A single leucine stands out from a helix of our target, the phosphocarrier protein HPr from Bacillota, and our starting nanobody gathers framework and loop side chains around it.

Here is the target: MKSKIVEVKNATGLHARPASGFAKLATAQKCEVFLEKDGNKINAKSILGILTLAIGQGSKVTIITDGVNEEASLKELVDFVGQLED

Here is the starting nanobody: QVQLVESGGGMVQPGGSLRLSCAASGFTLSDFEASWVRRAPGKGPEWVSTINSITGSPSYADSVKGRFTISRDNAKNTLYLQMNSLKPEDTALYYCATEHIRGDELEIHWGQGTQVTVSS

Backbone model:
Amino acid sequence: MKSKIVEVKNATGLHARPASGFAKLATAQKCEVFLEKDGNKINAKSILGILTLAIGQGSKVTIITDGVNEEASLKELVDFVGQLED
Amino acid sequence: QVQLVESGGGMVQPGGSLRLSCAASGFTLSDFEASWVRRAPGKGPEWVSTINSITGSPSYADSVKGRFTISRDNAKNTLYLQMNSLKPEDTALYYCATEHIRGDELEIHWGQGTQVTVSS
């Protein structure tokens, strides 16, 4: 299991299209992927799960990967959040 | 046309059990990822559980793991949530929802919810 805290900097955060994009990327990973914010952990392969965290600009969230290729998967997911623009 | 209708809610004592149902019409439930989301009084939505459309693999929020079981019956086009060992903290309006992705568009269909009240 690997994890990293990231700050979400894009104006719209992880909702709607960014949430869909993150969930699609997470679903492509061979490991399990979770997001955690304020003590709430959700399955990040579910768009509905992501949306319930209400991740806005400036939010700090933990990305968690657990399983096959977890280190590479974590880097890819962290990079995705860091590259969000809107 | 596309409709999700929840049922099976009610009042139950702590430690009790309920089984929620979500009947889908206008589409094939098993083609889409399906979830249960709950909303407690004065709180925002809380993700509870999801079942994968292809594999049927379930996932759960930590707060309900080991107590709740998501399942579906493809012949009845119905999603279920078996809730055991219920706690007052599980009191909420429970919704089922499906995620429909068409190209770049995300469409979420929601039911109207079924109330679960856990109190002594």
């Amino acid at each position: 299991m690997k994890s990293k805290i990231v700050e979400v900097k894009n104006a719209t955060g992880l909702h709607a299209r960014p949430a869909s994009g993150f969930a699609k990327l997470a679903t492509a990973q061979k490991c399990e992927v979770f997001l955690e914010k304020d003590g709430n952990k959700i399955n990040a392969k579910s768009i509905l799960g992501i949306l319930t965290l209400a991740i806005g600009q400036g939010s700090k969230v933990t990305i968690i990967t657990d399983g096959v290729n977890e280190e590479a998967s974590l880097k890819e997911l962290v990079d995705f959040v860091g590259q969000l623009e809107d | 046309q596309v409709q999700l209708v929840e049922s099976g809610g009610g009042m139950v004592q702590p430690g009790g059990s309920l089984r929620l149902s979500c009947a889908a019409s206008g589409f094939t439930l098993s083609d889409f990822e399906a979830s249960w989301v709950r909303r407690a009084p004065g709180k925002g939505p809380e993700w509870v559980s999801t079942i994968n459309s292809i594999t049927g693999s379930p996932s759960y929020a930590d707060s309900v793991k080991g107590r709740f079981t998501i399942s579906r019956d493809n012949a009845k086009n119905t999603l279920y949530l078996q809730m055991n060992s219920l706690k007052p903290e599980d009191t909420a309006l429970y919704y089922c929802a499906t995620e429909h992705i068409r190209g770049d568009e995300l469409e979420i269909h929601w039911g109207q919810g079924t109330q679960v009240t856990v109190s002594s």

Numbering is sequential along each chain and follows no antibody scheme. That leucine is HPr Leu48, met by the binder's Ser35, Ala97, Glu99, Ile108 and Trp110. Beside it on the target lie Ser46 and Ile47, with Arg17, Lys41 and Asn43 offering polar partners elsewhere in the site.

Every structure here is a computational prediction, and every outcome is calculated from the modelled interface rather than measured. Each variant makes replacements in the best binder so far, which we call the reference.

## Positions 97 and 106

Ala97→Phe + Leu106→Arg, both in CDR3, underperforms the starting design in silico. In the reference, Ala97 rests against HPr Leu48 and Leu106 against HPr Ile47. The variant cannot be placed reliably, so crowding at one hydrophobic contact and a charge at the other are only possible explanations.

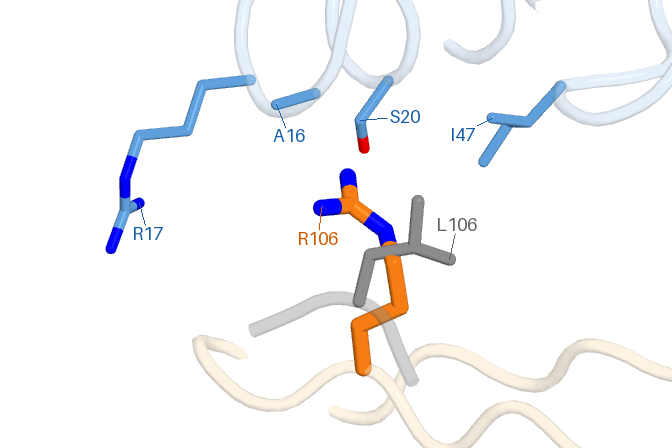
Leu106→Arg is laid onto the earlier pose, with the old side chain gray, the new one orange, and HPr Ala16, Arg17, Ser20 and Ile47 blue. These views use one predicted model apiece and draw its polar contacts as dashes; the discussion ignores those that don't recur across predictions.

## Positions 35 and 104

With Ser35→Tyr + Asp104→Glu, predicted binding is reduced. Ser35 in CDR1 ordinarily touches HPr Leu48, while Asp104 in CDR3 makes a backbone hydrogen bond to HPr Arg17. Tyrosine may be too large here, but we have no dependable model and cannot separate the replacements.

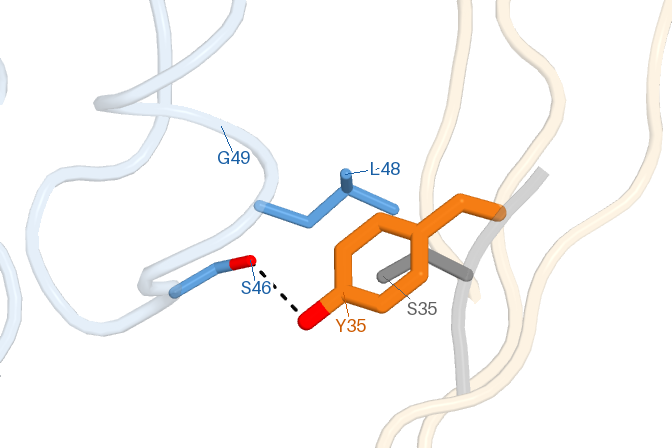
Ser35→Tyr appears beside HPr Ser46, Leu48 and Gly49.

## Positions 50 and 101

Thr50→Leu + Ile101→Trp comes out behind in the prediction. In CDR2, leucine lacks the hydroxyl of Thr50, a residue that hydrogen-bonds to HPr Ser46. In CDR3, tryptophan adds bulk where Ile101 only grazes HPr Ile47. Either could matter, and the new arrangement is uncertain.

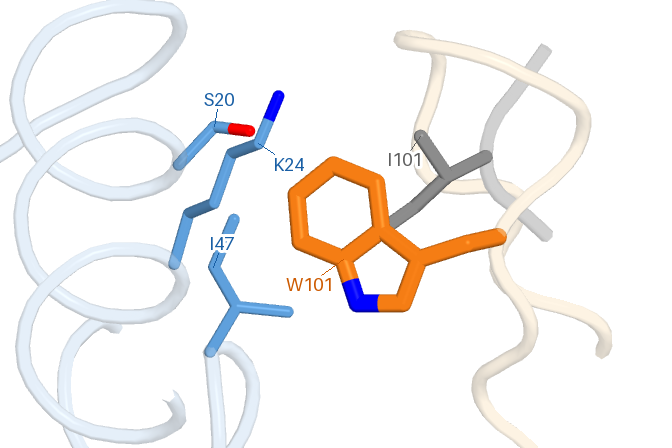
Ile101→Trp is shown with HPr Ser20, Lys24 and Ile47.

## Position 33

Glu33→Asp is predicted to be neutral, so the reference stays. This CDR1 glutamate brushes HPr Lys45 and Ser46, and the shorter aspartate brushes only Lys45. The charge is the same, and the extra reach apparently contributes little.

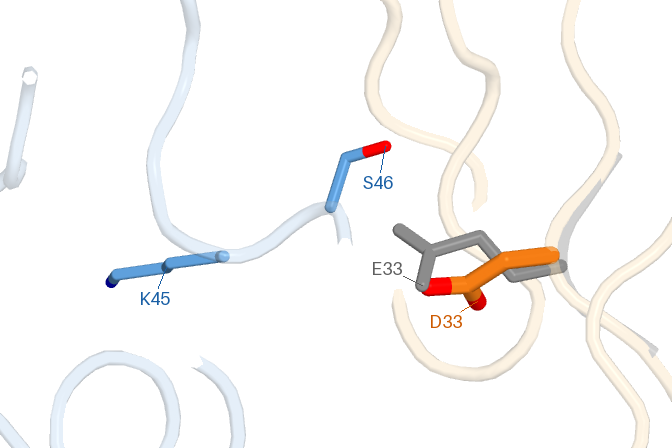
Glu33→Asp is drawn with HPr Lys45 and Ser46.

## Position 35

Ser35→Glu leaves predicted binding unchanged and is not kept. Glutamate retains the contact with HPr Leu48 and adds a hydrogen bond to HPr Ser46, but the binder's Ala97 loses its contact with that leucine. The gain and the loss may cancel.

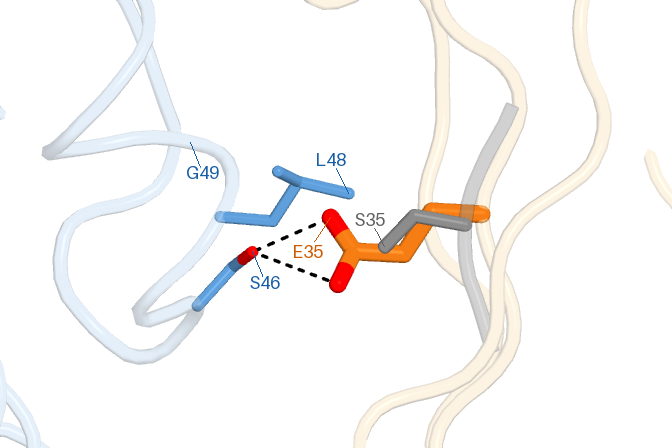
Ser35→Glu appears with HPr Ser46, Leu48 and Gly49.

## Positions 32 and 104

Phe32→Tyr + Asp104→Lys is predicted to be deleterious. Phe32 in CDR1 has no consistent target contact, whereas Asp104 lies by HPr Arg17. Lysine might repel that arginine, though without a trustworthy complex we cannot assign the loss to either change.

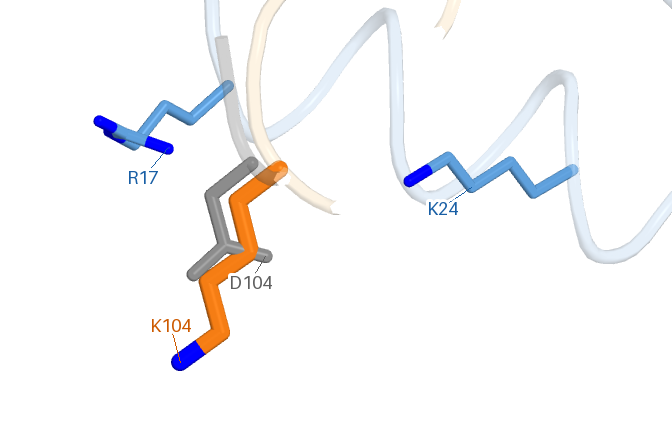
Asp104→Lys is shown with HPr Arg17 and Lys24.

## A ring at 104

On its own, Asp104→Tyr underperforms in silico. A large neutral ring replaces the small acid beside HPr Arg17, and no clear binding arrangement emerges. Although the original hydrogen bond involves backbone, the side chain seems to matter, perhaps through charge or loop shape.

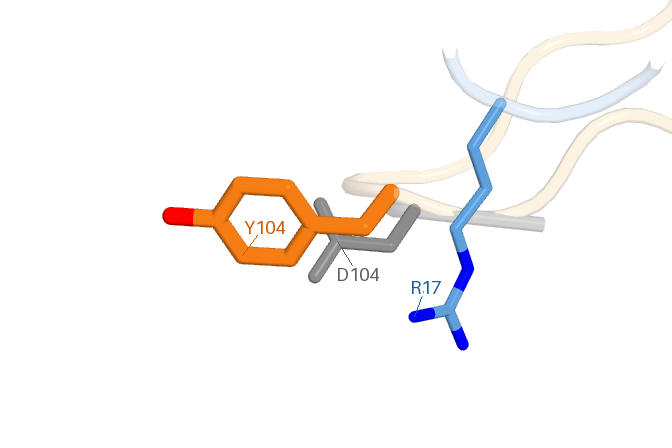
Asp104→Tyr is drawn with HPr Arg17.

## Position 97

Predicted binding is reduced by Ala97→Val. Alanine meets HPr Leu48 with just a methyl group, and branched valine needs more room. The variant's placement is unreliable, but a tight space would fit both this result and the earlier one with phenylalanine.

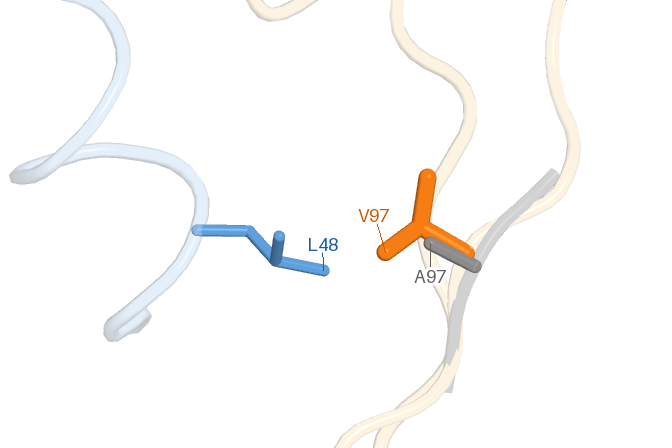
Ala97→Val is laid onto the earlier pose beside HPr Leu48.

## An amide at 104

Asp104→Gln comes out behind in the prediction, with no convincing geometry to inspect. Glutamine is polar, but longer and uncharged. Since the glutamate-containing variant also trails, the position beside HPr Arg17 may favor aspartate's short reach as well as its charge.

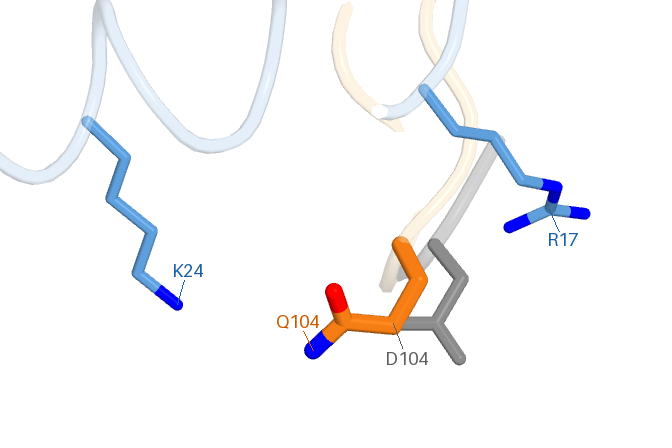
Asp104→Gln is overlaid on the earlier pose with HPr Arg17 and Lys24.

## Position 59

Ser59→Glu is predicted to be deleterious. This CDR2 serine sits against HPr Asn43 and hydrogen-bonds to it. A long, charged side chain may overshoot so close a partner, although the model is too uncertain to show this.

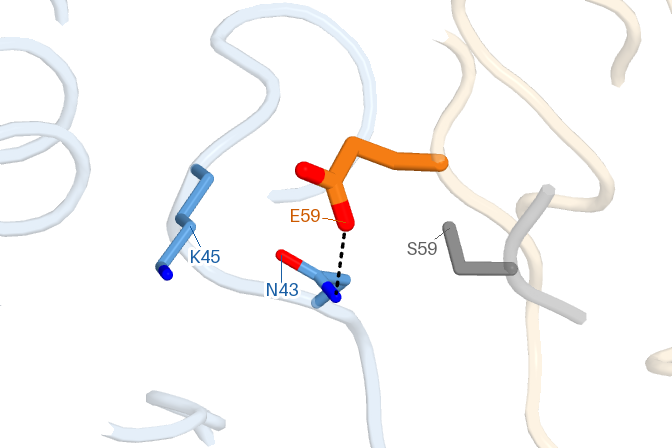
Ser59→Glu appears with HPr Asn43 and Lys45.

## Positions 33 and 101

Glu33→Asn + Ile101→Leu comes out far ahead in the prediction, and both replacements enter the new reference. Position 33 loses its charge and goes from grazing HPr Lys45 and Ser46 to grazing Lys45 alone. Position 101 keeps a faint contact with HPr Ile47 and adds another with Ser20. These small shifts do not explain so large a gain, and neither replacement can take the credit alone.

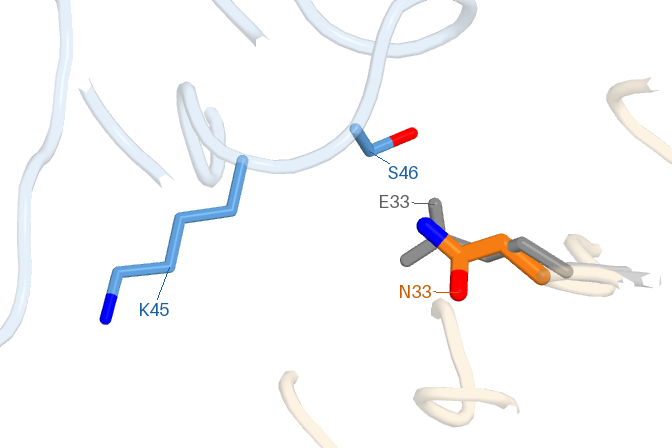
Glu33→Asn is shown with HPr Lys45 and Ser46.

## A ring at 106

Leu106→Phe greatly outperforms the reference in silico and is carried forward. Leucine leans only on HPr Ile47, while phenylalanine lies across the target's Ala16, Ser20, Ile47 and Leu51. The broad, flat ring probably covers this largely hydrophobic patch more fully, shielding more of it from water.

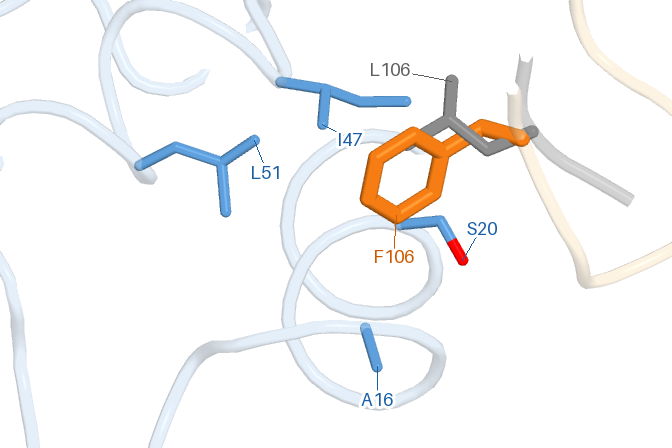
Leu106→Phe is drawn with HPr Ala16, Ser20, Ile47 and Leu51.

## Positions 99 and 106

With Glu99→Ser + Phe106→Leu, predicted binding is sharply reduced. Glu99 in CDR3 lies along HPr Ser46, Ile47 and Leu48, hydrogen-bonding to the serine and to the backbone of the other two. Ser99 merely touches Leu48, and Leu106 retreats to Ile47. The binder's Ser35 gains contact with HPr Leu48, apparently too little to compensate, and both replacements may contribute to the drop.

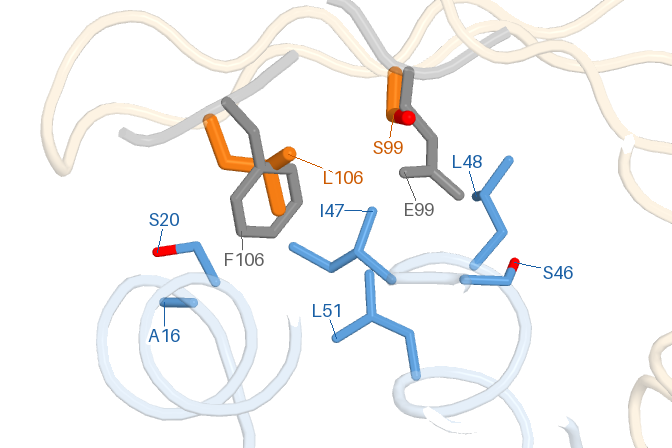
Glu99→Ser + Phe106→Leu appears with HPr Ala16, Ser20, Ser46, Ile47, Leu48 and Leu51.

## An amide at 106

Phe106→Asn is predicted to be strongly deleterious. Of the target patch under the ring, the small polar asparagine reaches only Ile47. This single replacement supports the inference that broad hydrophobic coverage is what makes phenylalanine valuable.

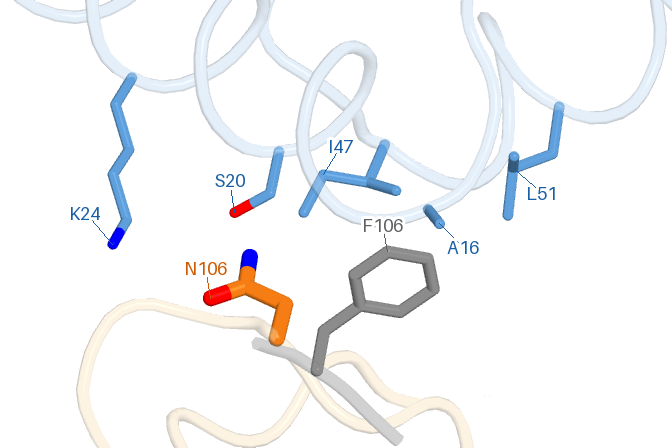
Phe106→Asn is shown with HPr Ala16, Ser20, Lys24, Ile47 and Leu51.

## Positions 33 and 106

Asn33→Gln + Phe106→Asn underperforms in silico. Where Asn33 skims HPr Lys45 and Ser46, the longer glutamine hydrogen-bonds to the Lys45 backbone, and the binder's Ser35 picks up HPr Leu48. Asn106, however, holds none of the ring's contacts steadily. The loss is milder than with Phe106→Asn alone, so glutamine may partly compensate.

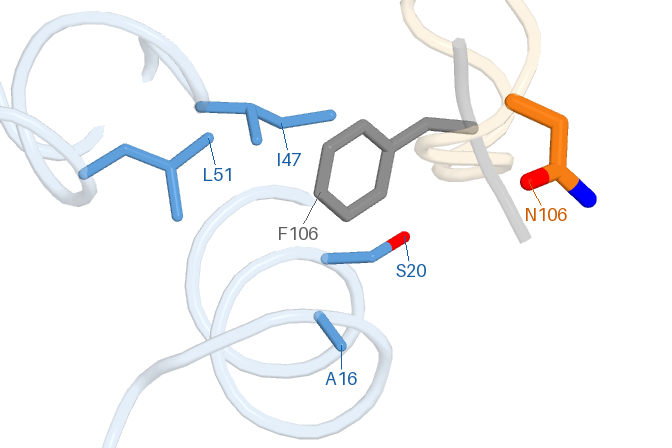
Phe106→Asn is drawn with HPr Ala16, Ser20, Ile47 and Leu51.

## Positions 97 and 104

Ala97→Met + Asp104→Trp falls far behind in the prediction. In the current reference, Ala97 only just reaches HPr Leu48, while Asp104 rests against HPr Arg17, forms a salt bridge with it, and makes a backbone hydrogen bond to HPr Ser20. No reliable complex emerges, but added bulk and lost charge are plausible causes, consistent with earlier variants.

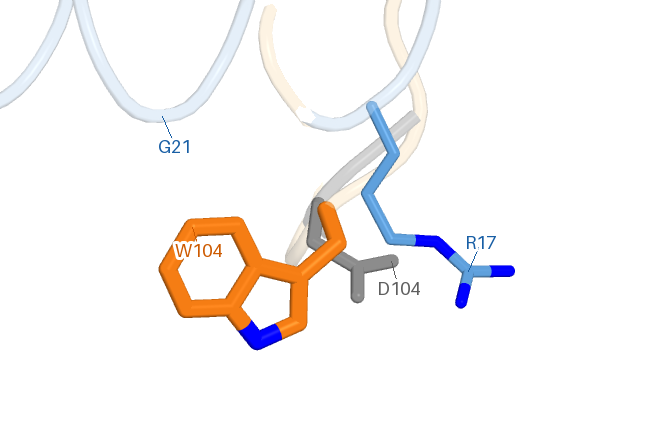
Asp104→Trp appears with HPr Arg17 and Gly21.

## Position 52

With Asn52→Leu, predicted binding is improved, and we have a new reference. The CDR2 asparagine has no lasting target contact, whereas leucine settles against HPr Lys45. Lysine carries its charge at the end of a hydrocarbon chain, so it can suit a nonpolar neighbor. The binder's Glu105 also gains a salt bridge with HPr Arg17, so part of the benefit may be indirect.

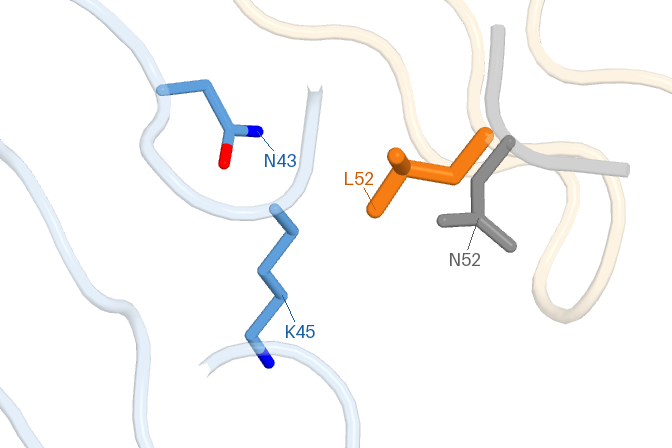
Asn52→Leu is shown with HPr Asn43 and Lys45.

## Position 99

Glu99→Tyr underperforms by a wide margin in silico. Tyrosine still lies along HPr Ser46, Ile47 and Leu48, but trades glutamate's hydrogen bonds to them for one to the Lys45 backbone. The binder's Asp104 also loses its bond to HPr Ser20.

Elsewhere, the binder's Ser35 and Trp47 gain contact with HPr Leu48, and Thr50 hydrogen-bonds to HPr Ser46, without making up the difference. As with serine, the likely problem is the missing carboxylate, which is well suited to backbone NH groups exposed at the start of a helix.

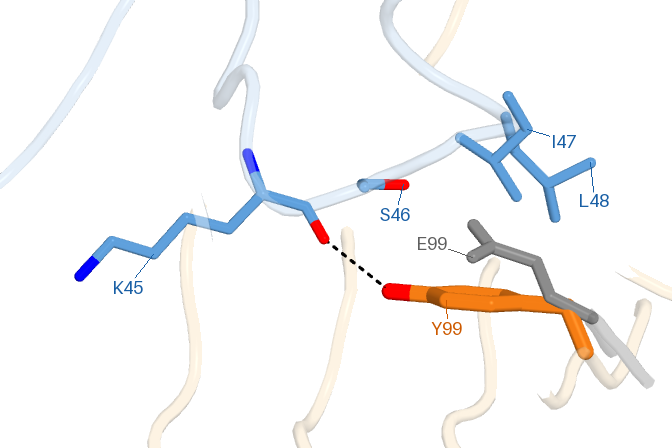
Glu99→Tyr is drawn with HPr Lys45, Ser46, Ile47 and Leu48.

## Positions 50 and 59

Thr50→Gln + Ser59→Asp is predicted to be strongly deleterious. Position 50 exchanges close packing against HPr Ser46 for a hydrogen bond, while position 59 keeps its hydrogen bond to HPr Asn43 but loses the snug contact. Poorer fit or the cost of burying a charge may be responsible, though the two replacements cannot be separated.

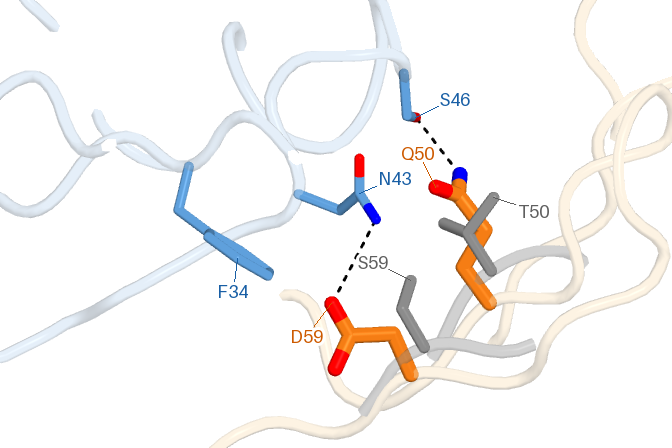
Thr50→Gln + Ser59→Asp appears with HPr Phe34, Asn43 and Ser46.

## What HPr asks of a binder

The best design overall carries Glu33→Asn + Asn52→Leu + Ile101→Leu + Leu106→Phe. It comes out far ahead of the start in the prediction, with a confidently modelled interface.

Here is its sequence: QVQLVESGGGMVQPGGSLRLSCAASGFTLSDFNASWVRRAPGKGPEWVSTILSITGSPSYADSVKGRFTISRDNAKNTLYLQMNSLKPEDTALYYCATEHLRGDEFEIHWGQGTQVTVSS

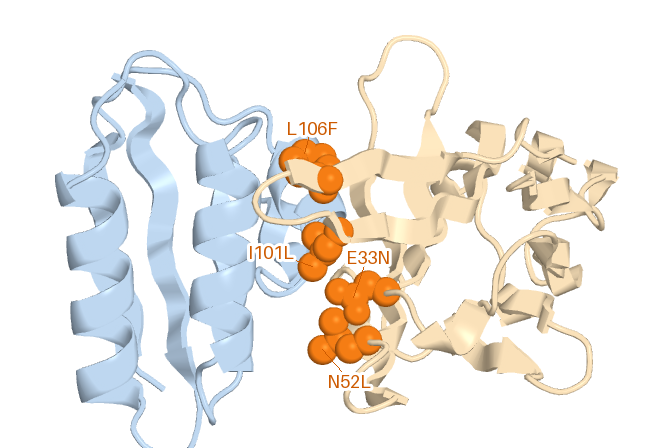
The final complex shows HPr in pale blue and the binder in pale orange, with side chains that differ from the start as orange spheres.

In CDR3, the predictions favor glutamate at 99 to hydrogen-bond with HPr Ser46 and the backbone of Ile47 and Leu48. They favor phenylalanine at 106 to span the target's Ala16, Ser20, Ile47 and Leu51, and aspartate at 104, joined by Glu105, to pair with HPr Arg17.

In CDR2, they favor leucine at 52 against HPr Lys45, and small hydroxyl-bearing residues at 50 and 59 facing HPr Ser46 and Asn43. The binder's Asn33, which bonds to the HPr Lys45 backbone in the final model, is supported only together with Leu101.

The framework contacts are untested. The binder's Val37, Trp47 and Trp110 supply a hydrophobic surface around HPr Leu48 and Thr52, and its Asp62 pairs with HPr Lys41.

The predictions argue against enlarging the binder's Ala97, replacing the acids at 99 or 104, or shrinking the ring at 106. They also caution against counting on an extra hydrogen bond when it comes at the expense of close fit.